Fitting a helical minibinder to Q56419

The binder covers a surface of the target, UniProt Q56419, where leucine- and valine-rich helices meet loops carrying proline, histidine and arginine. All structures and binding outcomes here are computer predictions, not measurements.

Target: MEGRTLEEVQEEVFKRHGVLVPKKELEDLAKALEEAGLLLTEKVEARLKEEEEKLKRERPMRLAGLSYPEGEREARAFLEAFRASYPGEGEEARVLLMPHLEPSRVPEVYGAALAALEKTPPPERIYLVGVAHRPLKEKAAALPVPFQTPFGPALPDLPALQALDALLPFELFNTPLAFREEHSLELPLFFLKGRFPEARVLPLLVARRSPELGEALKVVLRDFPGLLVLAVDLSHVGPRFGDTPLTRTLAEEARRRDLGFLERLAEGEPEAALAFLGANPTRIDGVEVVASLLPLLRERKGKVLAHRLDLEAPTLSAVGAGTLVL

Starting minibinder, 104 residues: SMEEKIRELAEKLAKLAQELAELAAQGEDPEELEKKMEEFIRVFLELYELDREKDNPEAEYWLEMTIELVWEFLDAFREGNVEDAVELLMYIAEAAEKLAEALD

In silico complex, binder last:
Amino acid sequence: MEGRTLEEVQEEVFKRHGVLVPKKELEDLAKALEEAGLLLTEKVEARLKEEEEKLKRERPMRLAGLSYPEGEREARAFLEAFRASYPGEGEEARVLLMPHLEPSRVPEVYGAALAALEKTPPPERIYLVGVAHRPLKEKAAALPVPFQTPFGPALPDLPALQALDALLPFELFNTPLAFREEHSLELPLFFLKGRFPEARVLPLLVARRSPELGEALKVVLRDFPGLLVLAVDLSHVGPRFGDTPLTRTLAEEARRRDLGFLERLAEGEPEAALAFLGANPTRIDGVEVVASLLPLLRERKGKVLAHRLDLEAPTLSAVGAGTLVL
Amino acid sequence: SMEEKIRELAEKLAKLAQELAELAAQGEDPEELEKKMEEFIRVFLELYELDREKDNPEAEYWLEMTIELVWEFLDAFREGNVEDAVELLMYIAEAAEKLAEALD
Repeated sequence: MEGRTLEEVQEEVFKRHGVLVPKKELEDLAKALEEAGLLLTEKVEARLKEEEEKLKRERPMRLAGLSYPEGEREARAFLEAFRASYPGEGEEARVLLMPHLEPSRVPEVYGAALAALEKTPPPERIYLVGVAHRPLKEKAAALPVPFQTPFGPALPDLPALQALDALLPFELFNTPLAFREEHSLELPLFFLKGRFPEARVLPLLVARRSPELGEALKVVLRDFPGLLVLAVDLSHVGPRFGDTPLTRTLAEEARRRDLGFLERLAEGEPEAALAFLGANPTRIDGVEVVASLLPLLRERKGKVLAHRLDLEAPTLSAVGAGTLVL
Repeated sequence: SMEEKIRELAEKLAKLAQELAELAAQGEDPEELEKKMEEFIRVFLELYELDREKDNPEAEYWLEMTIELVWEFLDAFREGNVEDAVELLMYIAEAAEKLAEALD
């Protein structure tokens, strides 16, 4: 008897985390894979090759009809409804932190972002920095193609992207497939393109902290001024993320942690914000983005406009979302 | 050490994810595929329940990505998206391999 059986491990995980993967489900999954296997693998490989070639020309909508309306008229009404969900006024942003969580889950947080955009002069370009949810070949990546939206294509700022690529010690245009389903760019872009239809975009993903990216962006932003958007979520708590089931105490701790992080960013102290998280053992989605962009966040003061810890009762888990202007 | 256990589980998980994709691609052994799937989930759950090491940011990053990818894999299957499930095995193998590399 060398190790624990599946049943033994599963019992311990269920006791501590409330998570269960029934054996029947595993049997059904194995059968489905077996029945489709040979044809399925060839089909997947062919599909990936086909989609990668398409991504060299454009990035299509993946969430239209799911997270936001496909039609332009309905999309504009959707934006207005989200703005109305936040009764406050915004402030001008040179840097905007906003979520990429499902918009219907945190409508007032997206509404606060729209309020900030109302106070922000239309930028020539938007540096949109999301979080890679697929492996990248490098620490960061960009995709220099139009991103489709219900408001028309968001066009890439090719000169700024090329200047950024030239300053990095790695090729910036390195993992097109990672952009295929990346909601951390698509969801914020819907709101940004709807508000700034003429702005060009630098669609960027961060996988792992890259000090080189922040230093290069500081140089590029001097020559190509624009709005910097950090499209990041905050605390991730509960079994979906490897934690114990959410309790009221854990939720209150997560909220305090999110707000402490945001407030330190708002004071122009991004290193202190990161150190604050190191003392508090909750996962935050945007840490790699903030750690990469320190030169752009230092000494830039601002305001927290909104925060919500979105509770997902069926999974006993939660995700924090916030809106910060600097 | 905890790091050594995480590294060993990550290496095993990466290998199992790759073998599941290869067995599905080669077809023809339903008992072996079921056995590999059970072992894959067992190894994942062992990795999932371990305490996180906070002084290795690269390992922490890859561990978090691996966990999320496995949950996406199960969600894809529960939704009937078997093509997505196979694709996710490829990403899981890559992420778990990177986790093991980050731990030496």

Each step mutates the template, meaning the best binder so far, and is compared with it.

Problem: Characterise the effect of E60D on binding to the target.

Solution: Unfavourable: predicted binding suffers, and the template stays. Binder Glu60, in helix 3, has no lasting contact, and the shorter aspartate only grazes target Thr282. Elsewhere, binder Glu49 loses its salt bridge to target Arg4, so the cost may be indirect.

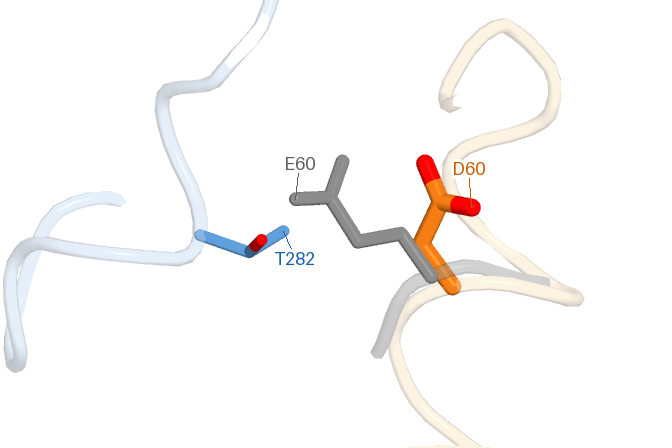
E60D beside target Thr282, with the old side chain gray, the new orange and target residues blue. Only one of the repeated predictions is pictured each time, with dashes for its possible hydrogen bonds; the text follows the consensus of the predictions, so the two can differ.

Problem: After K98R, does the binder bind more or less avidly?

Solution: More avidly, the prediction suggests, and K98R joins the template. Binder Lys98, in helix 4, has no stable partner, whereas arginine hydrogen-bonds to the backbone of target Leu136. Its guanidinium group, a versatile donor, may gain enough to offset repulsion from target Arg208.

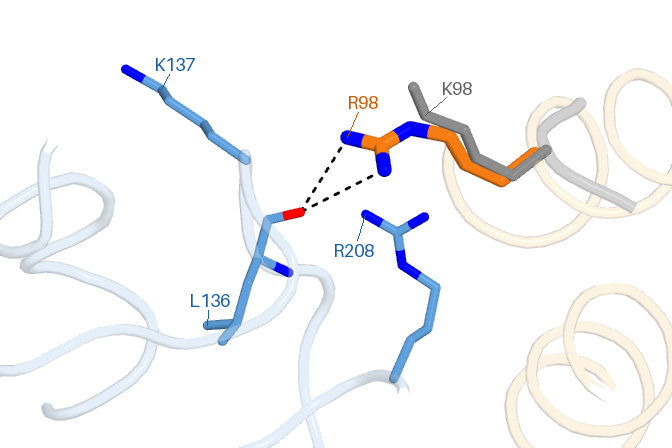
K98R with target Leu136, Lys137 and Arg208.

Problem: How do M37L, Y61S and F77S alter the way the binder recognises the target?

Solution: Predicted recognition worsens greatly, so all are discarded. In the template, binder Met37 rests against target Leu26 and Leu29, binder Tyr61 against target Ala207 and Arg208, and binder Phe77 against target Leu29 and Ala32. The mutant cannot be placed reliably. Trading aromatic rings for small, polar serines probably removes packing, though no mutation is isolated.

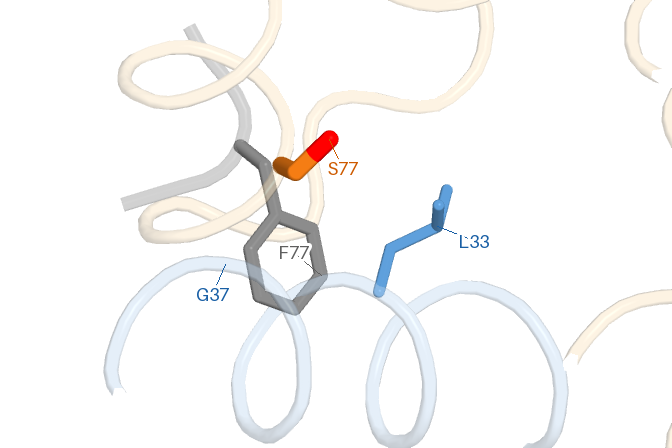
F77S, with the old binder overlaid on the new pose, and target Leu33 and Gly37.

Problem: Characterise the effect of R42K with E60D.

Solution: Unfavourable: modelled binding suffers, and neither is kept. Binder Lys42, in helix 2, preserves arginine's hydrogen bond to the target Arg4 backbone and extends its packing to target Arg4 and Val9. Binder Asp60 now meets target Thr282. These added contacts do not explain the decline.

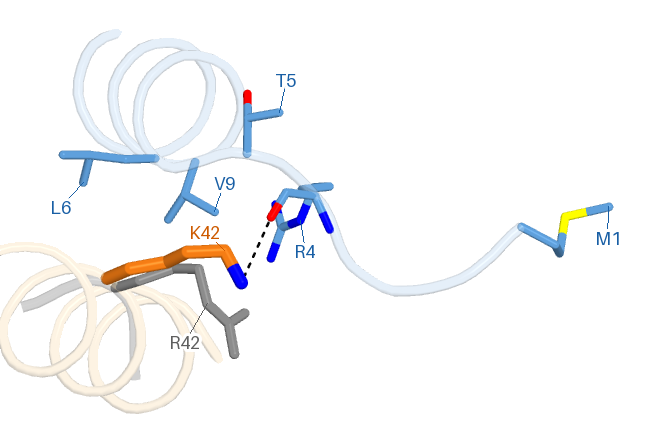
R42K with target Arg4, Thr5, Leu6 and Val9.

Problem: After E60W, is the target bound more or less avidly?

Solution: Apparently neither; predicted binding looks unchanged, and the template stands. Like glutamate, tryptophan finds no steady partner here, so its large ring presumably adds little buried interface.

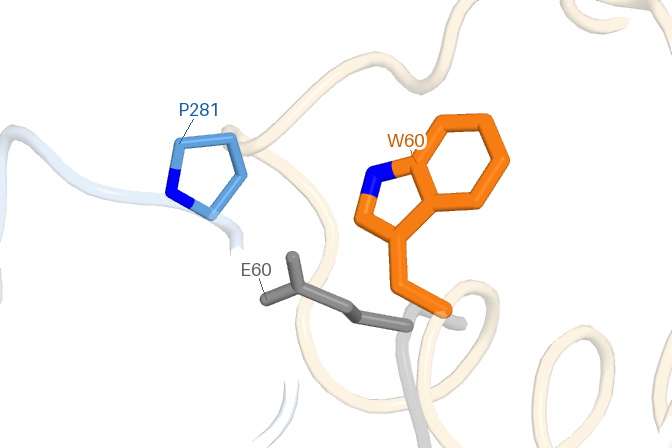
E60W with target Pro281.

Problem: How do M37L, E60D and L74M alter recognition?

Solution: Computed recognition improves, and all three enter the template. In helix 2, binder Leu37 keeps methionine's contact with target Leu29 and exchanges target Leu26 for Ala30. In helix 3, binder Leu74 leans on target Val21, while the flexible methionine brushes target Val21, Glu25 and Leu26. Binder Asp60 makes no lasting contact. Since E60D alone fares worse, a better hydrophobic fit is plausible, but the credit cannot be divided.

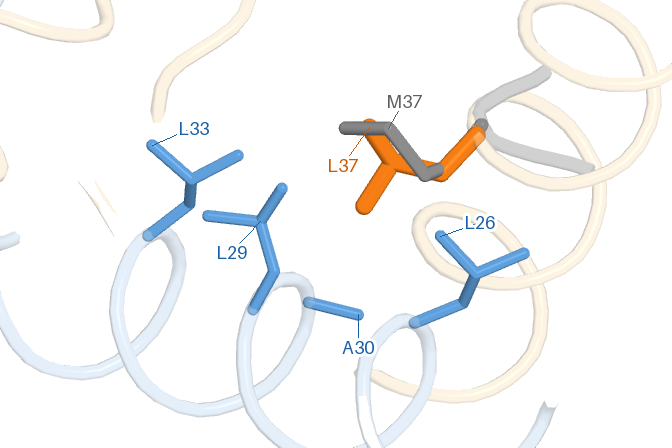
M37L with target Leu26, Leu29, Ala30 and Leu33.

Problem: Characterise the effect of E34K with E64Q.

Solution: Neutral: predicted binding is essentially unaltered, so the template remains. Binder Lys34 replaces a like-charge pairing with a salt bridge to target Glu27, and binder Gln64 adds a hydrogen bond to existing packing against target Arg283. However, binder Glu38 loses its bridge to target Lys23, perhaps cancelling any gain.

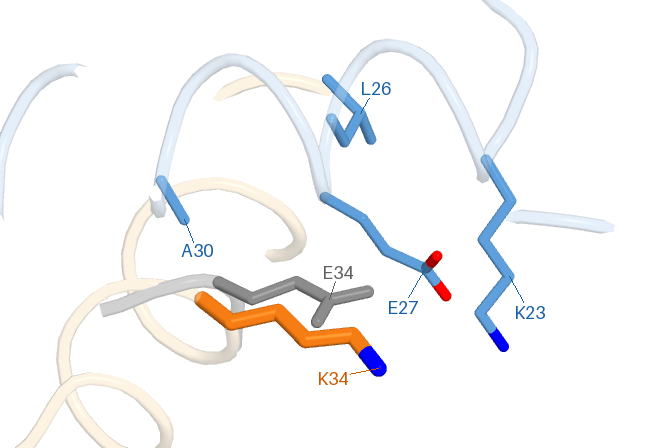
E34K with target Lys23, Leu26, Glu27 and Ala30.

Problem: After A24L and E38R, does the binder hold on more or less avidly?

Solution: Far less avidly, by prediction, and both are dropped. Binder Ala24 skims the target stretch from Gly37 to Leu40, while binder Glu38 touches target Leu6 and Leu26 and pairs with target Lys23. No trustworthy arrangement emerges for the mutant. Leucine may crowd the target, arginine may repel the lysine, or both.

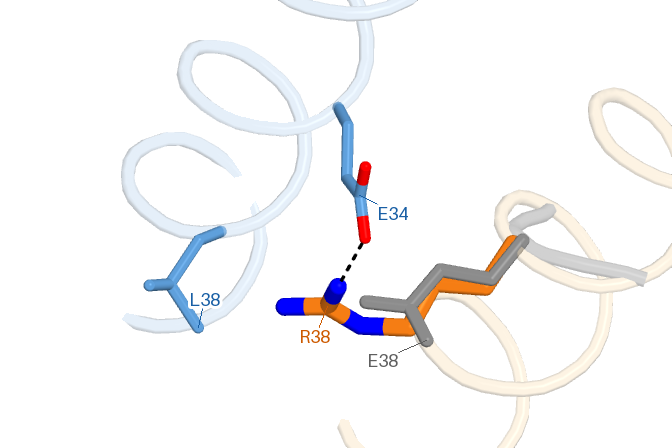
E38R, with the old binder overlaid on the new pose, and target Glu34 and Leu38.

Problem: How does E64Q alone alter recognition?

Solution: Modelled recognition is about the same, and the template stays. Binder Gln64 lies against target Arg283, as glutamate does, and adds a hydrogen bond to the target Phe241 backbone. Negative charge here seems dispensable.

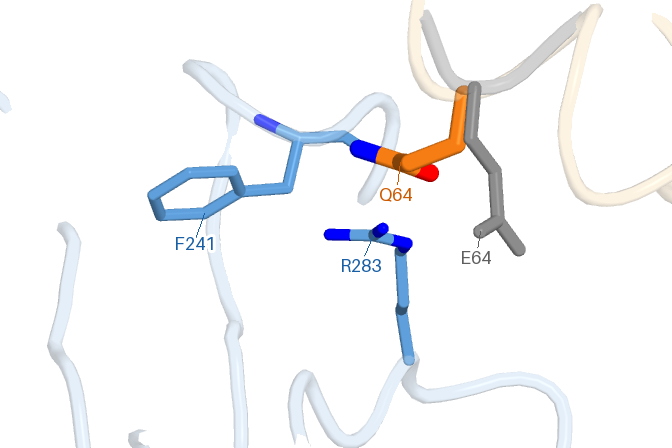
E64Q with target Phe241 and Arg283.

Problem: Characterise the effect of L33I with E64Q.

Solution: Neutral: computed binding hardly moves, and neither is adopted. Binder Ile33 retains leucine's contacts with target Ala30 and Leu33 and also reaches target Glu34, while binder Gln64 stays against target Arg283. Either hydrophobic isomer appears to suit this patch.

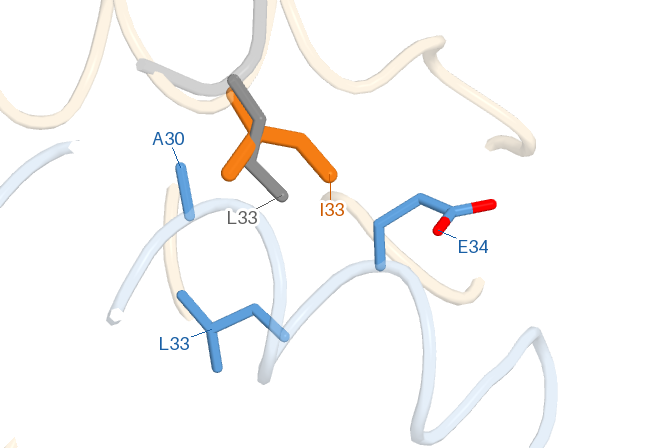
L33I with target Ala30, Leu33 and Glu34.

Problem: After L33I, E34K, E64Q and M65L, is binding more or less avid?

Solution: Neither, the prediction suggests, so the template holds. Binder Ile33 again reaches target Glu34, binder Lys34 pairs with target Glu27, and binder Gln64 hydrogen-bonds to target Arg283. Binder Leu65 keeps methionine's packing against target His133 and Pro135 but not Arg134. The bridge to target Lys23 disappears again, so gains and losses may balance.

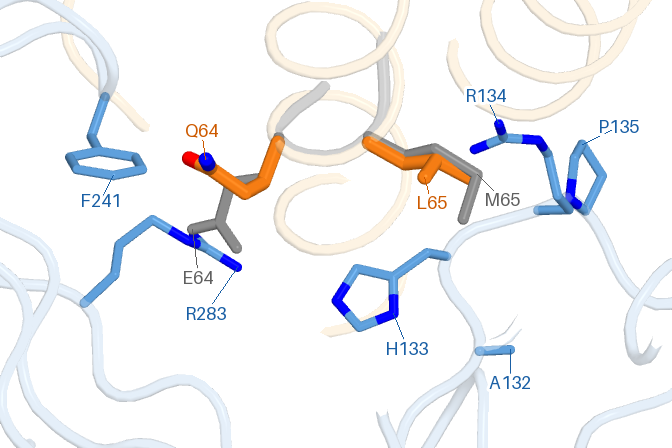
M65L and E64Q with target His133, Arg134, Pro135, Phe241 and Arg283.

Problem: How do A25G, E64Q and M65L alter recognition?

Solution: Predicted recognition improves slightly, and all three join the template. In a binder loop, Ala25 only grazes target Leu38, whereas glycine forms a backbone-to-backbone hydrogen bond with target Leu39. Binder Gln64 loses steady contact with target Arg283, and binder Leu65 again gives up target Arg134. Glycine's flexibility may help the loop settle, but A25G is not tested alone.

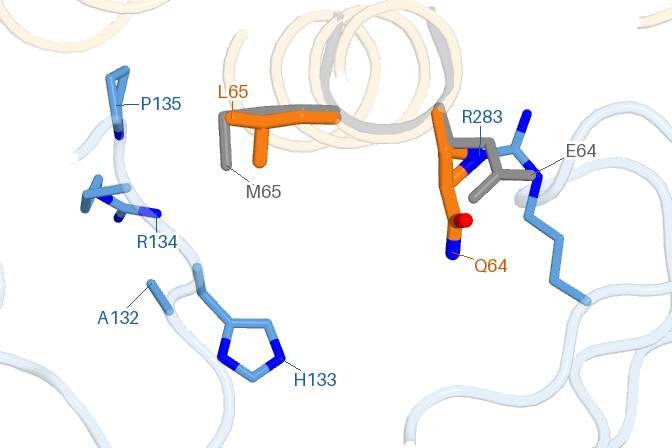
M65L and E64Q with target Ala132, His133, Arg134, Pro135 and Arg283.

Problem: Characterise the effect of W62I, L63D and E94W.

Solution: Neutral: expected binding is much the same, and none is kept. Binder Ile62 loses tryptophan's contacts with target Pro135 and Arg208, and binder position 63 stays off the interface. Binder Trp94 retains glutamate's contact with target Pro135 and spreads onto target Leu136, Lys137 and Thr175, possibly compensating for the lost ring.

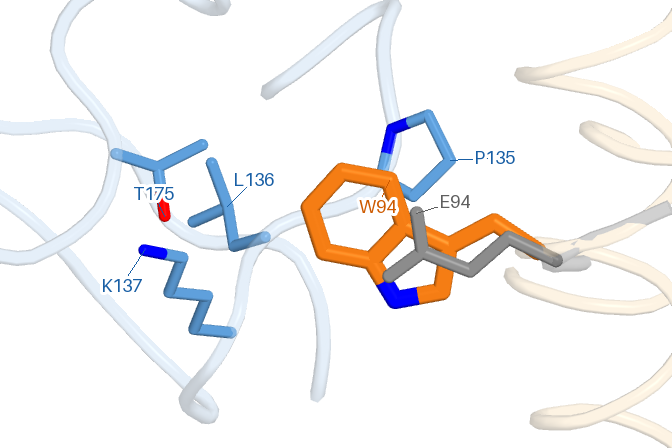
E94W with target Pro135, Leu136, Lys137 and Thr175.

Problem: After E58Q, does the binder bind more or less avidly?

Solution: Apparently neither; modelled binding looks unchanged, and the template stands. Binder Glu58 packs against target Arg208 and forms a salt bridge with it, while neutral glutamine merely brushes target Arg208 and Lys139. That bridge seems to contribute little.

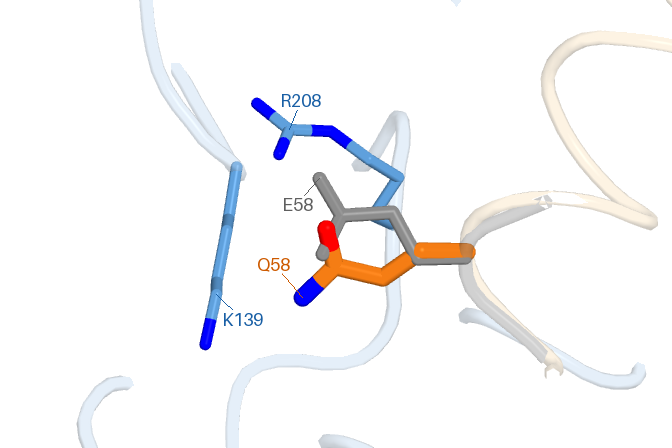
E58Q with target Lys139 and Arg208.

The best design carries A25G, M37L, E60D, E64Q, M65L, L74M and K98R. It is predicted to bind far better than the starting design, with a confidently modelled interface.

Final sequence: SMEEKIRELAEKLAKLAQELAELAGQGEDPEELEKKLEEFIRVFLELYELDREKDNPEADYWLQLTIELVWEFMDAFREGNVEDAVELLMYIAEAAERLAEALD

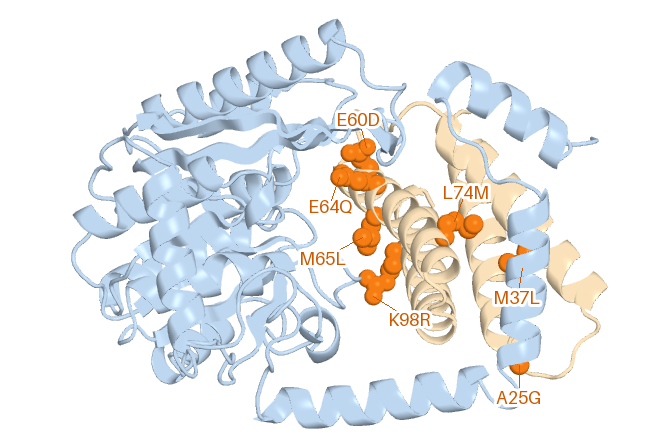
The final complex, with the target pale blue, the binder pale orange and side chains that differ from the start as orange spheres.

The predictions favour hydrophobic side chains at binder positions 33, 37, 41, 45, 73 and 77, facing the target's early helices. Binder Tyr48, Tyr61, Trp71 and Tyr91 lay aromatic rings against the target's loops, while binder Glu38, Glu72 and Asp75 pair with target Lys23, Arg134 and Arg240, respectively. Many of these roles rest on modelled contacts alone.

The clearest single preference is arginine at binder position 98, although its hydrogen bond does not persist in the final model. Binder Leu37, Met74 and, more weakly, Gly25 are favoured within combinations. Extra polar contacts at binder positions 34 and 64 bring no evident benefit. The predictions argue against E60D alone, and most strongly against combinations that put serine at binder positions 61 and 77, or that enlarge position 24 while reversing the charge at 38.